The target is the EndoU domain-containing protein from Bacillus cereus, and the binder is a nanobody; residues are numbered sequentially along each chain shown.

Target sequence: MRRNRLIGFELEIKVLQVCEVNPENGVYRAKVKVGDQVKGAPSTFFPNDWSRTEVLKAIEEAYGNARFQAGSSNAYIGVTSNGMKIRMFLTPNRKIILAFPIYKR

Starting binder sequence: QVKLEESGGGLVQAGGSLRLSCAASGSDFGDYIMGWFRQAPGKEREFVADILVYYGTTYYADSVKGRFTIYRDNYKNTVYLQMNSLKPEDTAVYYCNAKDPESFEPYWGQGTQVTVSS

Folding the sequences together gives this model.
């Protein structure tokens, strides 16, 4: 089944310009184009040198401890064992439709 | 920076319908969470509905489920709230809201009055 959701590298997001990289963990922010529209604020991505398997593992790990984010309708934050915070947006059936790391520093 | 402009409010009898519009401009629109909050006199602003615009996923407050529908028109950078089966308790100023899903920093419109008479 195809998944049409944003996971830093798998969706119709095109990176236009890398803006910042966290040197400790490789999480980066970049100016992006979503479909045909340039986004006004940078988006945050998992480290560029991570494999698809590493990204999915991190998301699954964070999902296992994810807590609802107050003030949202469907946002959750979870944490990997290495301390990476990941924000996820879920459907009512708890399917992940969008996930990205939270940029620190 | 996103600028939000609401329209479509007014006076309507109970059981009637209105459609609110929120036009966004000034930047990209596609990955924002957009939605509607409302505030009745003397009460706190409360969530009504939102949509994760690029993905089309919608959420509703329990008090409006089945009566209100939020949807988008990507060609016009506009989000709509179709309000059916209106009740006097729906009377409020309705505010369009947009949030970047990463910062959650909210942008607000100036609001549009909806008044439902019995």
């Amino acid at each position: 089944m195809r998944r049409n959701r944003l996971i830093g590298f798998e969706l119709e997001i095109k990176v236009l310009q890398v803006c910042e990289v966290n040197p400790e963990n490789g999480v980066y922010r970049a100016k992006v184009k979503v479909g045909d529209q340039v986004k006004g604020a940078p988006s945050t991505f998992f480290p560029n040198d991570w494999s698809r398997t590493e990204v999915l593992k991190a998301i699954e790990e964070a999902y296992g401890n994810a807590r609802f984010q107050a003030g949202s309708s469907n946002a959750y934050i979870g944490v990997t064992s290495n301390g990476m915070k990941i924000r996820m947006f879920l459907t009512p059936n708890r399917k992940i439709i969008l996930a990205f790391p939270i940029y620190k520093r | 920076q996103v600028k939000l402009e609401e329209s479509g409010g007014g006076l309507v009898q109970a059981g009637g319908s209105l459609r609110l519009s929120c036009a966004a401009s000034g930047s990209d629109f596609g990955d924002y969470i957009m939605g509607w909050f409302r505030q009745a006199p003397g009460k706190e602003r409360e969530f009504v509905a939102d949509i994760l615009v690029y993905y089309g996923t919608t959420y509703y407050a329990d008090s409006v489920k089945g009566r209100f529908t939020i949807y988008r028109d990507n060609y016009k950078n506009t989000v709509y709230l179709q309000m059916n089966s209106l009740k006097p308790e729906d009377t409020a100023v309705y505010y369009c809201n947009a949030k970047d899903p990463e910062s959650f920093e909210p942008y607000w419109g100036q609001g549009t009055q909806v008044t439902v008479s019995s």

Structures and binding outcomes alike are computed predictions of interface quality, and no experiment stands behind them.

## Candidate 1: Asp50Leu + Glu102Tyr

Effect on affinity, Asp50Leu + Glu102Tyr: strongly detrimental, by prediction. The template stays the starting design. There, Asp50 in CDR2 hydrogen-bonds to the target's Ser73. Glu102 in CDR3 does much more: it forms a salt bridge with the target's Arg29, packs against Ser43, Thr44 and Phe100, and hydrogen-bonds to Thr44, while its own backbone hydrogen-bonds to Arg87. The model finds no reliable placement for either new side chain. Both mutations remove a negative charge, and the loss of Glu102's charge opposite Arg29 is a likely contributor, but the pair cannot be separated here.

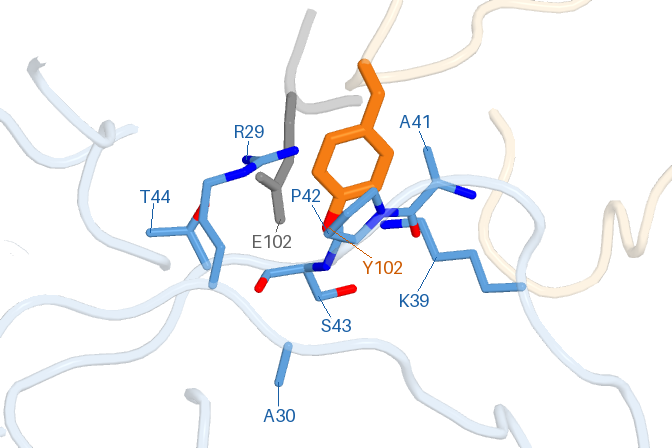
Glu102Tyr laid onto the earlier design's pose, with the old side chain gray, the new one orange, and target residues Arg29, Ala30, Lys39, Ala41, Pro42, Ser43 and Thr44 blue. Throughout, dashed lines are the polar contacts of just the one model drawn; the description keeps to bonds found in a majority of the models.

## Candidate 2: Lys99Arg

In the event of Lys99Arg, predicted affinity for the target will probably stay put, and the template is unchanged. Residue 99 lies in CDR3. Lys99 only grazes the target's Gly71, whereas Arg99 hydrogen-bonds to the backbone of Gly71. Elsewhere, the binder's Asp31 gains a salt bridge with the target's Arg5, while the binder's Asp100 loses its salt bridge with the target's Lys39. The mutation keeps the positive charge, and the gains and losses may roughly cancel.

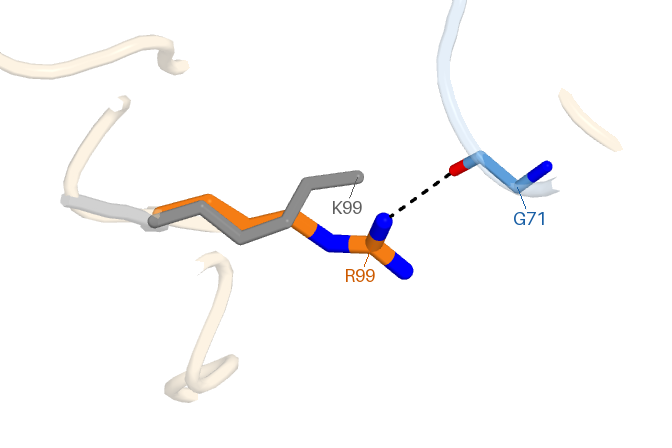
Lys99Arg in CDR3, beside the target's Gly71.

## Candidate 3: Leu52Ile

The sequence containing Leu52Ile is predicted to bind the target more loosely, so the template stays. Leu52, in CDR2, packs against the target's Phe89 and Ile97, a hydrophobic patch. Isoleucine is just as hydrophobic and has the same number of atoms, but it branches at a different point. The model cannot place it with confidence, so its new contacts are unknown. The inference is that this spot is sensitive to the shape of the side chain as well as to its greasiness.

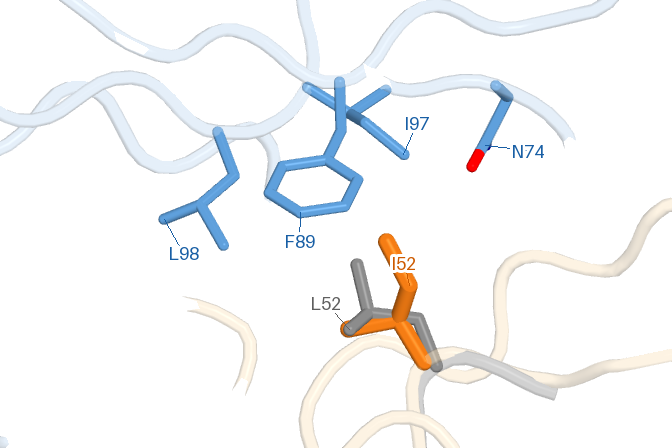
Leu52Ile in CDR2, with the target's Asn74, Phe89, Ile97 and Leu98.

## Candidate 4: Leu52Trp + Ser103Phe

Variant Leu52Trp + Ser103Phe is annotated as strongly affinity-lowering, again a prediction, and is not carried forward. Leu52 makes the same hydrophobic contacts with the target's Phe89 and Ile97 as before. Ser103, in CDR3, comes only lightly near the target's Arg87. Neither replacement settles into a trustworthy position in the model. Both are much larger than the residues they replace, so crowding is a plausible cause, though the result does not show which mutation does the greater harm.

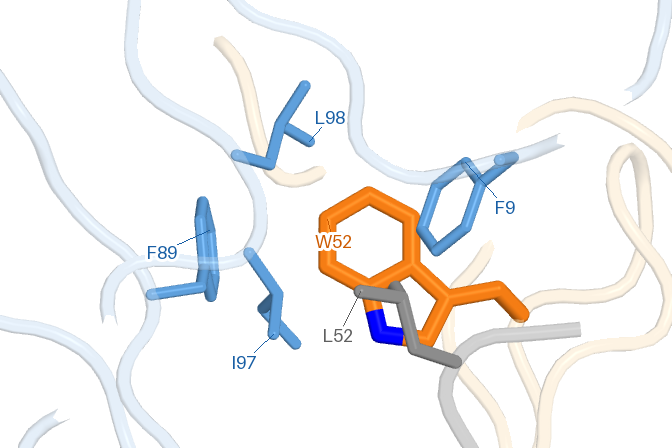
Leu52Trp in CDR2, with the target's Phe9, Phe89, Ile97 and Leu98.

## Candidate 5: Tyr32Leu

The binder bearing Tyr32Leu is predicted to stick to the target as well as the template does, and the template is kept. Tyr32 is in CDR1 but has no lasting contact with the target, and neither does Leu32. The one recorded change is elsewhere: the binder's Ser27 loses its hydrogen bond to the backbone of the target's Gly40. An aromatic residue that does not touch the target can probably be exchanged at little cost to the interface.

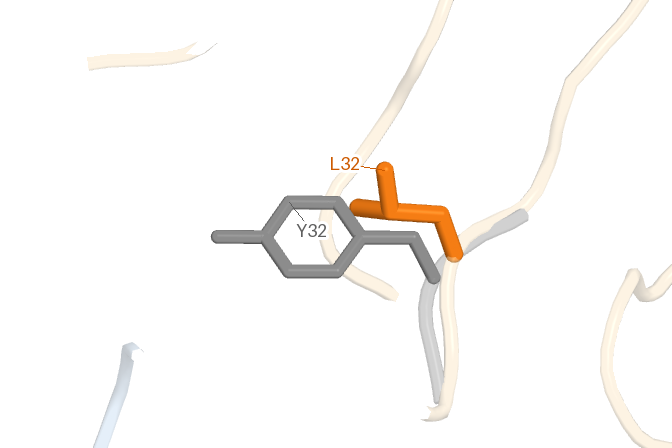
Tyr32Leu in CDR1, where no target residue is close enough to be drawn.

## Candidate 6: Pro101Met

With Pro101Met in place, predicted binding stays level, and the template does not change. Position 101 is in CDR3. Both Pro101 and Met101 pack against the target's Phe89, and both keep a backbone hydrogen bond to Arg87. Around them, the binder's Phe47 begins to pack on the target's Ser73. Ser27 loses its bond to Gly40, Leu52 its packing on Ile97, and Asp100 its salt bridge with Lys39. One hydrophobic side chain replaces another, which may be why the main contacts at this position survive.

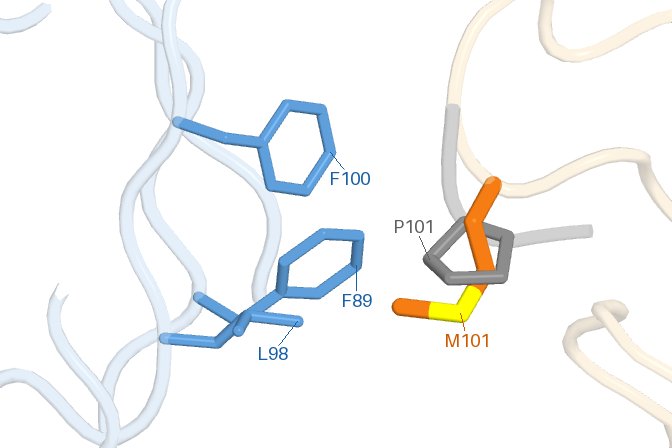
Pro101Met in CDR3, with the target's Phe89, Leu98 and Phe100.

## Candidate 7: Tyr54Phe + Pro101Ile

Effect on affinity, Tyr54Phe + Pro101Ile: beneficial, by prediction. Both mutations are carried forward in a new template. In CDR2, Tyr54 packs on the target's Val34, and Phe54 packs on Val34 and Lys39. In CDR3, Ile101 keeps the backbone hydrogen bond to Arg87 and the packing on Phe89, and adds packing on Phe100. The same contacts of Ser27, Leu52 and Asp100 disappear as with Pro101Met. Wider hydrophobic contact is a reasonable explanation, but the mutations arrive together, so neither can claim the gain.

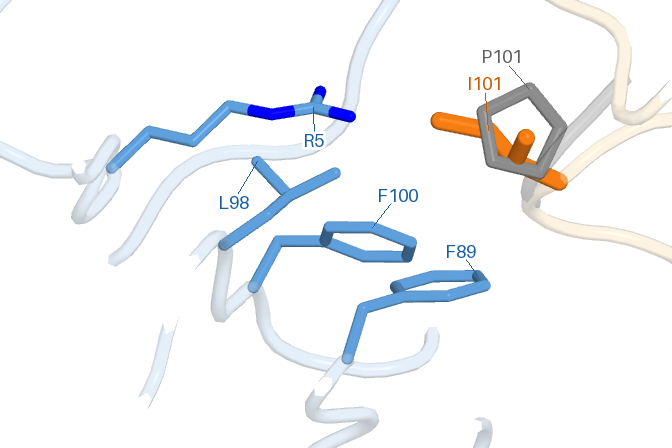
Pro101Ile in CDR3, with the target's Arg5, Phe89, Leu98 and Phe100.

## Candidate 8: Glu102Arg

In the event of Glu102Arg, predicted affinity for the target will probably decrease sharply, and the template stays. In this template Glu102 forms salt bridges with the target's Arg5 as well as Arg29, along with its packing on Ser43, Thr44 and Phe100 and its hydrogen bonds to Thr44 and Arg87. The model gives no dependable position for Arg102. The mutation reverses the charge, and a positive side chain facing target arginines should be repelled where the glutamate is attracted.

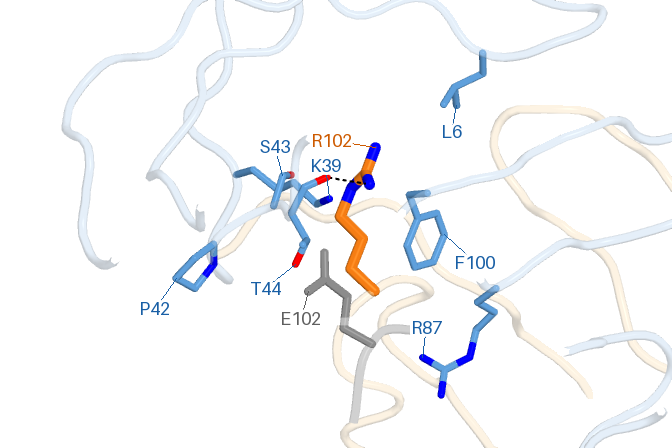
Glu102Arg in CDR3, with the target's Leu6, Lys39, Pro42, Ser43, Thr44, Arg87 and Phe100.

## Candidate 9: Tyr59Thr + Ile101Trp

The sequence containing Tyr59Thr + Ile101Trp is predicted to bind the target far more loosely, and the template is retained. Tyr59, in CDR2, packs on the target's Ser73, Asn74 and Pro92 and hydrogen-bonds to Asn74 and to the backbone of Leu90. Ile101 packs on Phe89 and Phe100. Neither new residue is placed with any certainty. Threonine is far smaller than tyrosine and tryptophan far larger than isoleucine, so lost contact and crowding are both possible; the combined result cannot divide the blame.

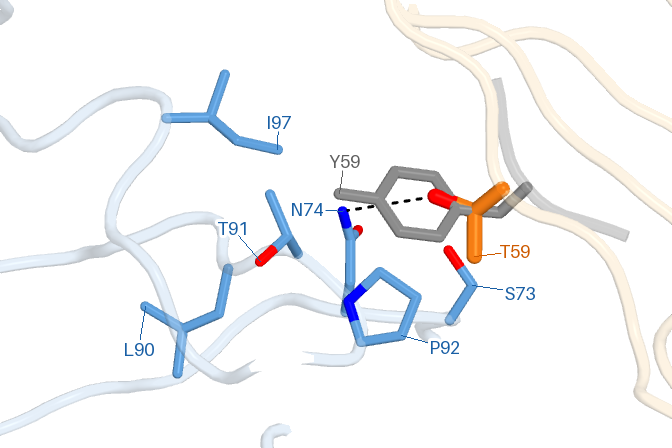
Tyr59Thr in CDR2, with the target's Ser73, Asn74, Leu90, Thr91, Pro92 and Ile97.

## Candidate 10: Lys99Arg

Variant Lys99Arg is annotated as affinity-enhancing, a prediction, and it becomes the new template. This is the mutation of Candidate 2 on a different background. Here Lys99 already hydrogen-bonds to the backbone of the target's Gly71; Arg99 keeps that bond and also packs on Gly71. Against this, Tyr59 loses its bond to the backbone of Leu90, Glu102 its packing on Thr44, and Phe104 its packing on Ser72. The contacts alone do not clearly explain the improvement.

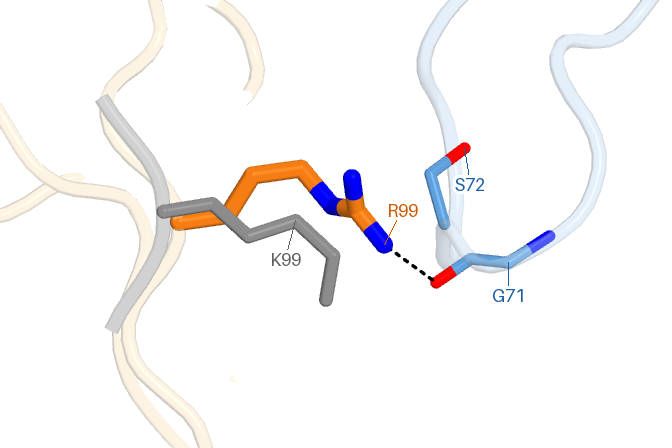
Lys99Arg in CDR3, with the target's Gly71 and Ser72.

## Candidate 11: Phe54Leu

The binder bearing Phe54Leu is predicted to stick to the target as well as the template does, so the template remains. Phe54 packs on the target's Val34 and Lys39. Leu54 gives up both and makes only slight contact with Leu11. Since the outcome holds level, the packing by Phe54 probably contributes little to the predicted binding.

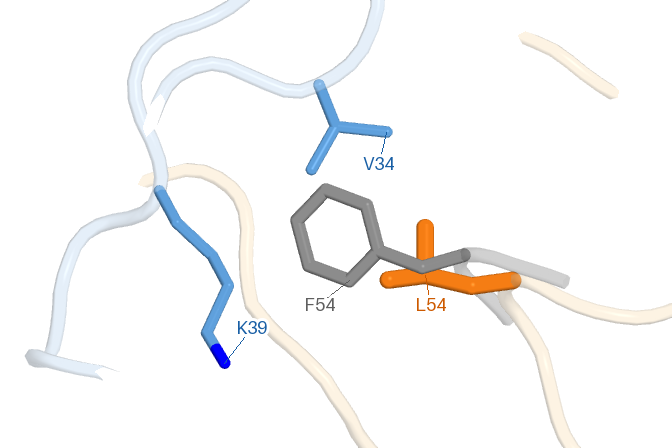
Phe54Leu in CDR2, with the target's Val34 and Lys39.

## Candidate 12: Tyr55Trp

With Tyr55Trp in place, predicted binding falls, and the template is kept. Tyr55, in CDR2, packs on the target's Leu11 and Leu98. Trp55 keeps Leu98 but exchanges Leu11 for Arg5, and the binder's Asp28 loses its packing on Gly40. Both side chains are aromatic, so aromaticity alone is not enough; the greater bulk of tryptophan probably suits this site less well.

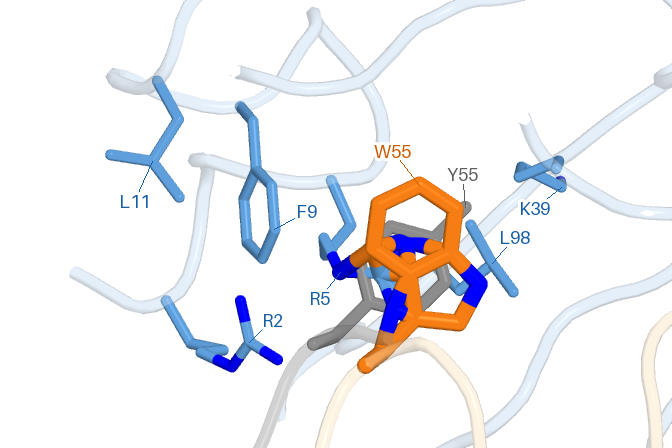
Tyr55Trp in CDR2, with the target's Arg2, Arg5, Phe9, Leu11, Lys39 and Leu98.

## Candidate 13: Ile101Val

Effect on affinity, Ile101Val: detrimental, by prediction. The template keeps Ile101. The listed contacts are identical before and after: packing on the target's Phe89 and Phe100, and a backbone hydrogen bond to Arg87. They therefore do not account for the drop. Valine is slightly smaller, so it may fill the hydrophobic site less fully.

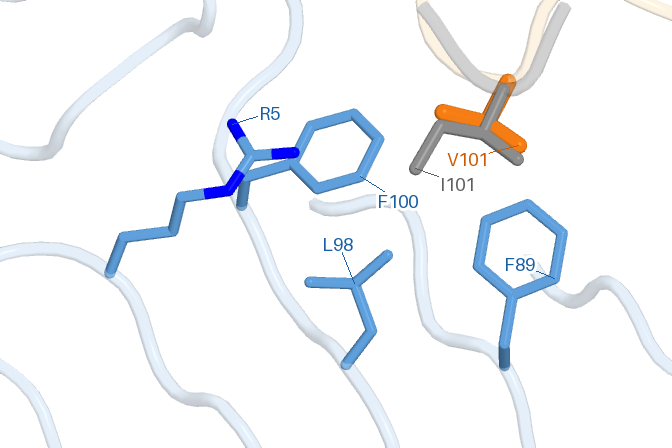
Ile101Val in CDR3, with the target's Arg5, Phe89, Leu98 and Phe100.

## Candidate 14: Thr57Tyr

In the event of Thr57Tyr, predicted affinity for the target will probably increase, and the mutation enters a new template. Thr57, in CDR2, packs on the target's Ile97. Tyr57 keeps that contact and adds packing on Thr91. The larger aromatic side chain offers more surface to the target, which is the likely source of the gain.

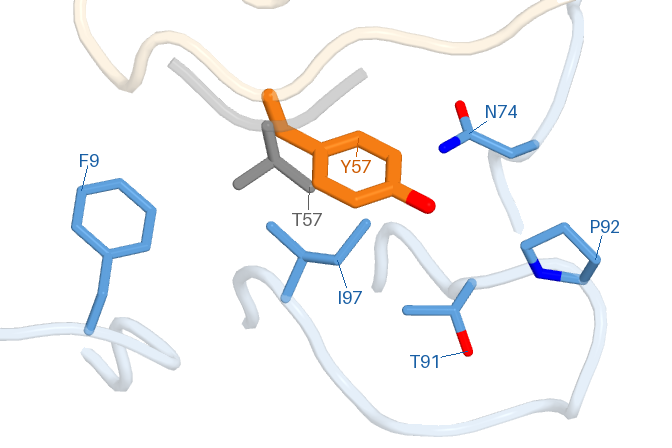
Thr57Tyr in CDR2, with the target's Phe9, Asn74, Thr91, Pro92 and Ile97.

## Candidate 15: Phe29Asn + Tyr55Asn

The sequence containing Phe29Asn + Tyr55Asn is predicted to bind the target more loosely, and the template stands. Phe29, in CDR1, shares a backbone-to-backbone hydrogen bond with the target's Gly40; Asn29 merely lies near Val38, Lys39 and Gly40. Tyr55 packs on Ile7, Phe9, Leu11 and Leu98 and hydrogen-bonds to Lys39, while Asn55 makes only faint contact with Phe9 and Ile97. Arg99 gains packing on Gly71, but Leu52 loses Phe89 and Glu102 loses Ser43. A small polar side chain is a poor match for the hydrophobic surroundings of position 55, though the two mutations are not separated.

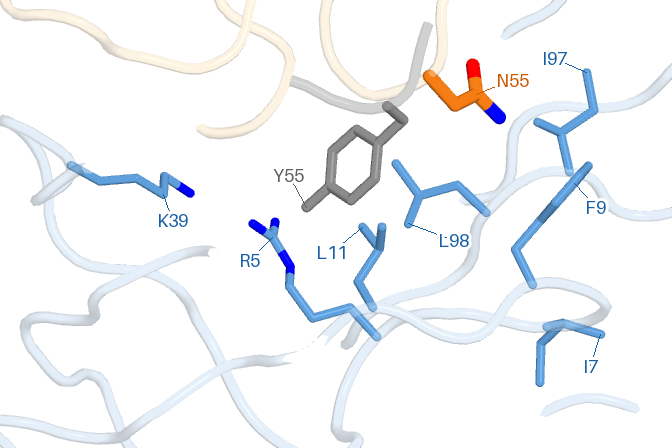
Tyr55Asn in CDR2, with the target's Arg5, Ile7, Phe9, Leu11, Lys39, Ile97 and Leu98.

## Candidate 16: Arg99Ser

Variant Arg99Ser is annotated as strongly affinity-lowering, by prediction, and is not carried forward. Arg99 hydrogen-bonds to the backbone of the target's Gly71; Ser99 has no lasting contact with the target. Phe104 gains packing on Ser72 and Phe89, while Glu102 loses its packing on Ser43. Serine is short and uncharged, and is probably unable to replace what arginine provides.

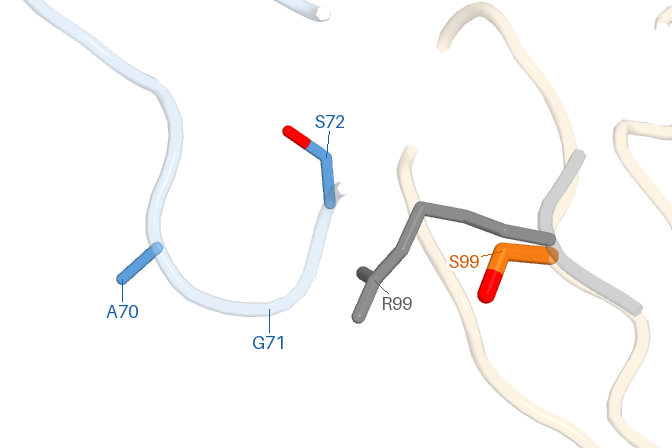
Arg99Ser in CDR3, with the target's Ala70, Gly71 and Ser72.

## The final design

The overall best is the template set by Candidate 14. It carries Tyr54Phe, Thr57Tyr, Lys99Arg and Pro101Ile, and is predicted to bind far better than the starting design.

Final binder sequence: QVKLEESGGGLVQAGGSLRLSCAASGSDFGDYIMGWFRQAPGKEREFVADILVFYGYTYYADSVKGRFTIYRDNYKNTVYLQMNSLKPEDTAVYYCNARDIESFEPYWGQGTQVTVSS

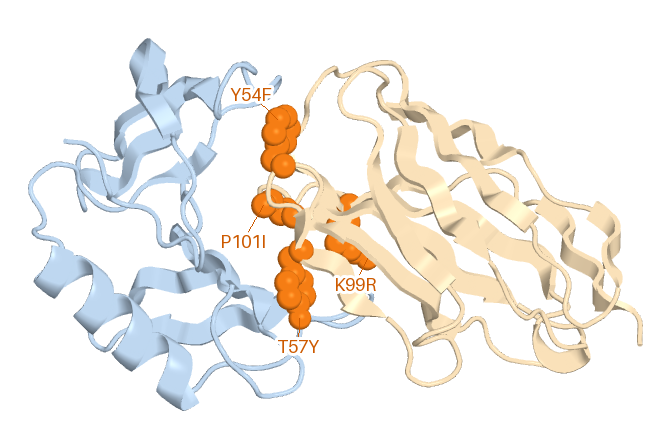
The whole final complex, with the target pale blue, the binder pale orange, and the side chains that differ from the start as orange spheres.

## What this target wants from a binder

The predictions favor an acidic side chain at position 102, facing the target's Arg5 and Arg29; reversing its charge is strongly unfavorable. At 99 they favor a long, positively charged side chain that reaches Gly71: arginine is level with or better than lysine, depending on the background, and serine is much worse.

The hydrophobic positions are particular about size and shape. Leucine is preferred to isoleucine at 52, tyrosine to tryptophan at 55, and isoleucine to valine at 101. At 57, a large aromatic side chain is preferred to threonine. Positions 32 and 54 are more forgiving, each accepting leucine without a predicted loss.

Some lessons stay tentative. Asp50, Tyr59 and Phe29 all contact the target, but each is changed only alongside another mutation. The benefit of Tyr54Phe and Pro101Ile is likewise known only for the pair. On this evidence, the things to avoid are positive charge at 102, a short side chain at 99, and swaps at 52 or 55 that look conservative but alter shape or bulk.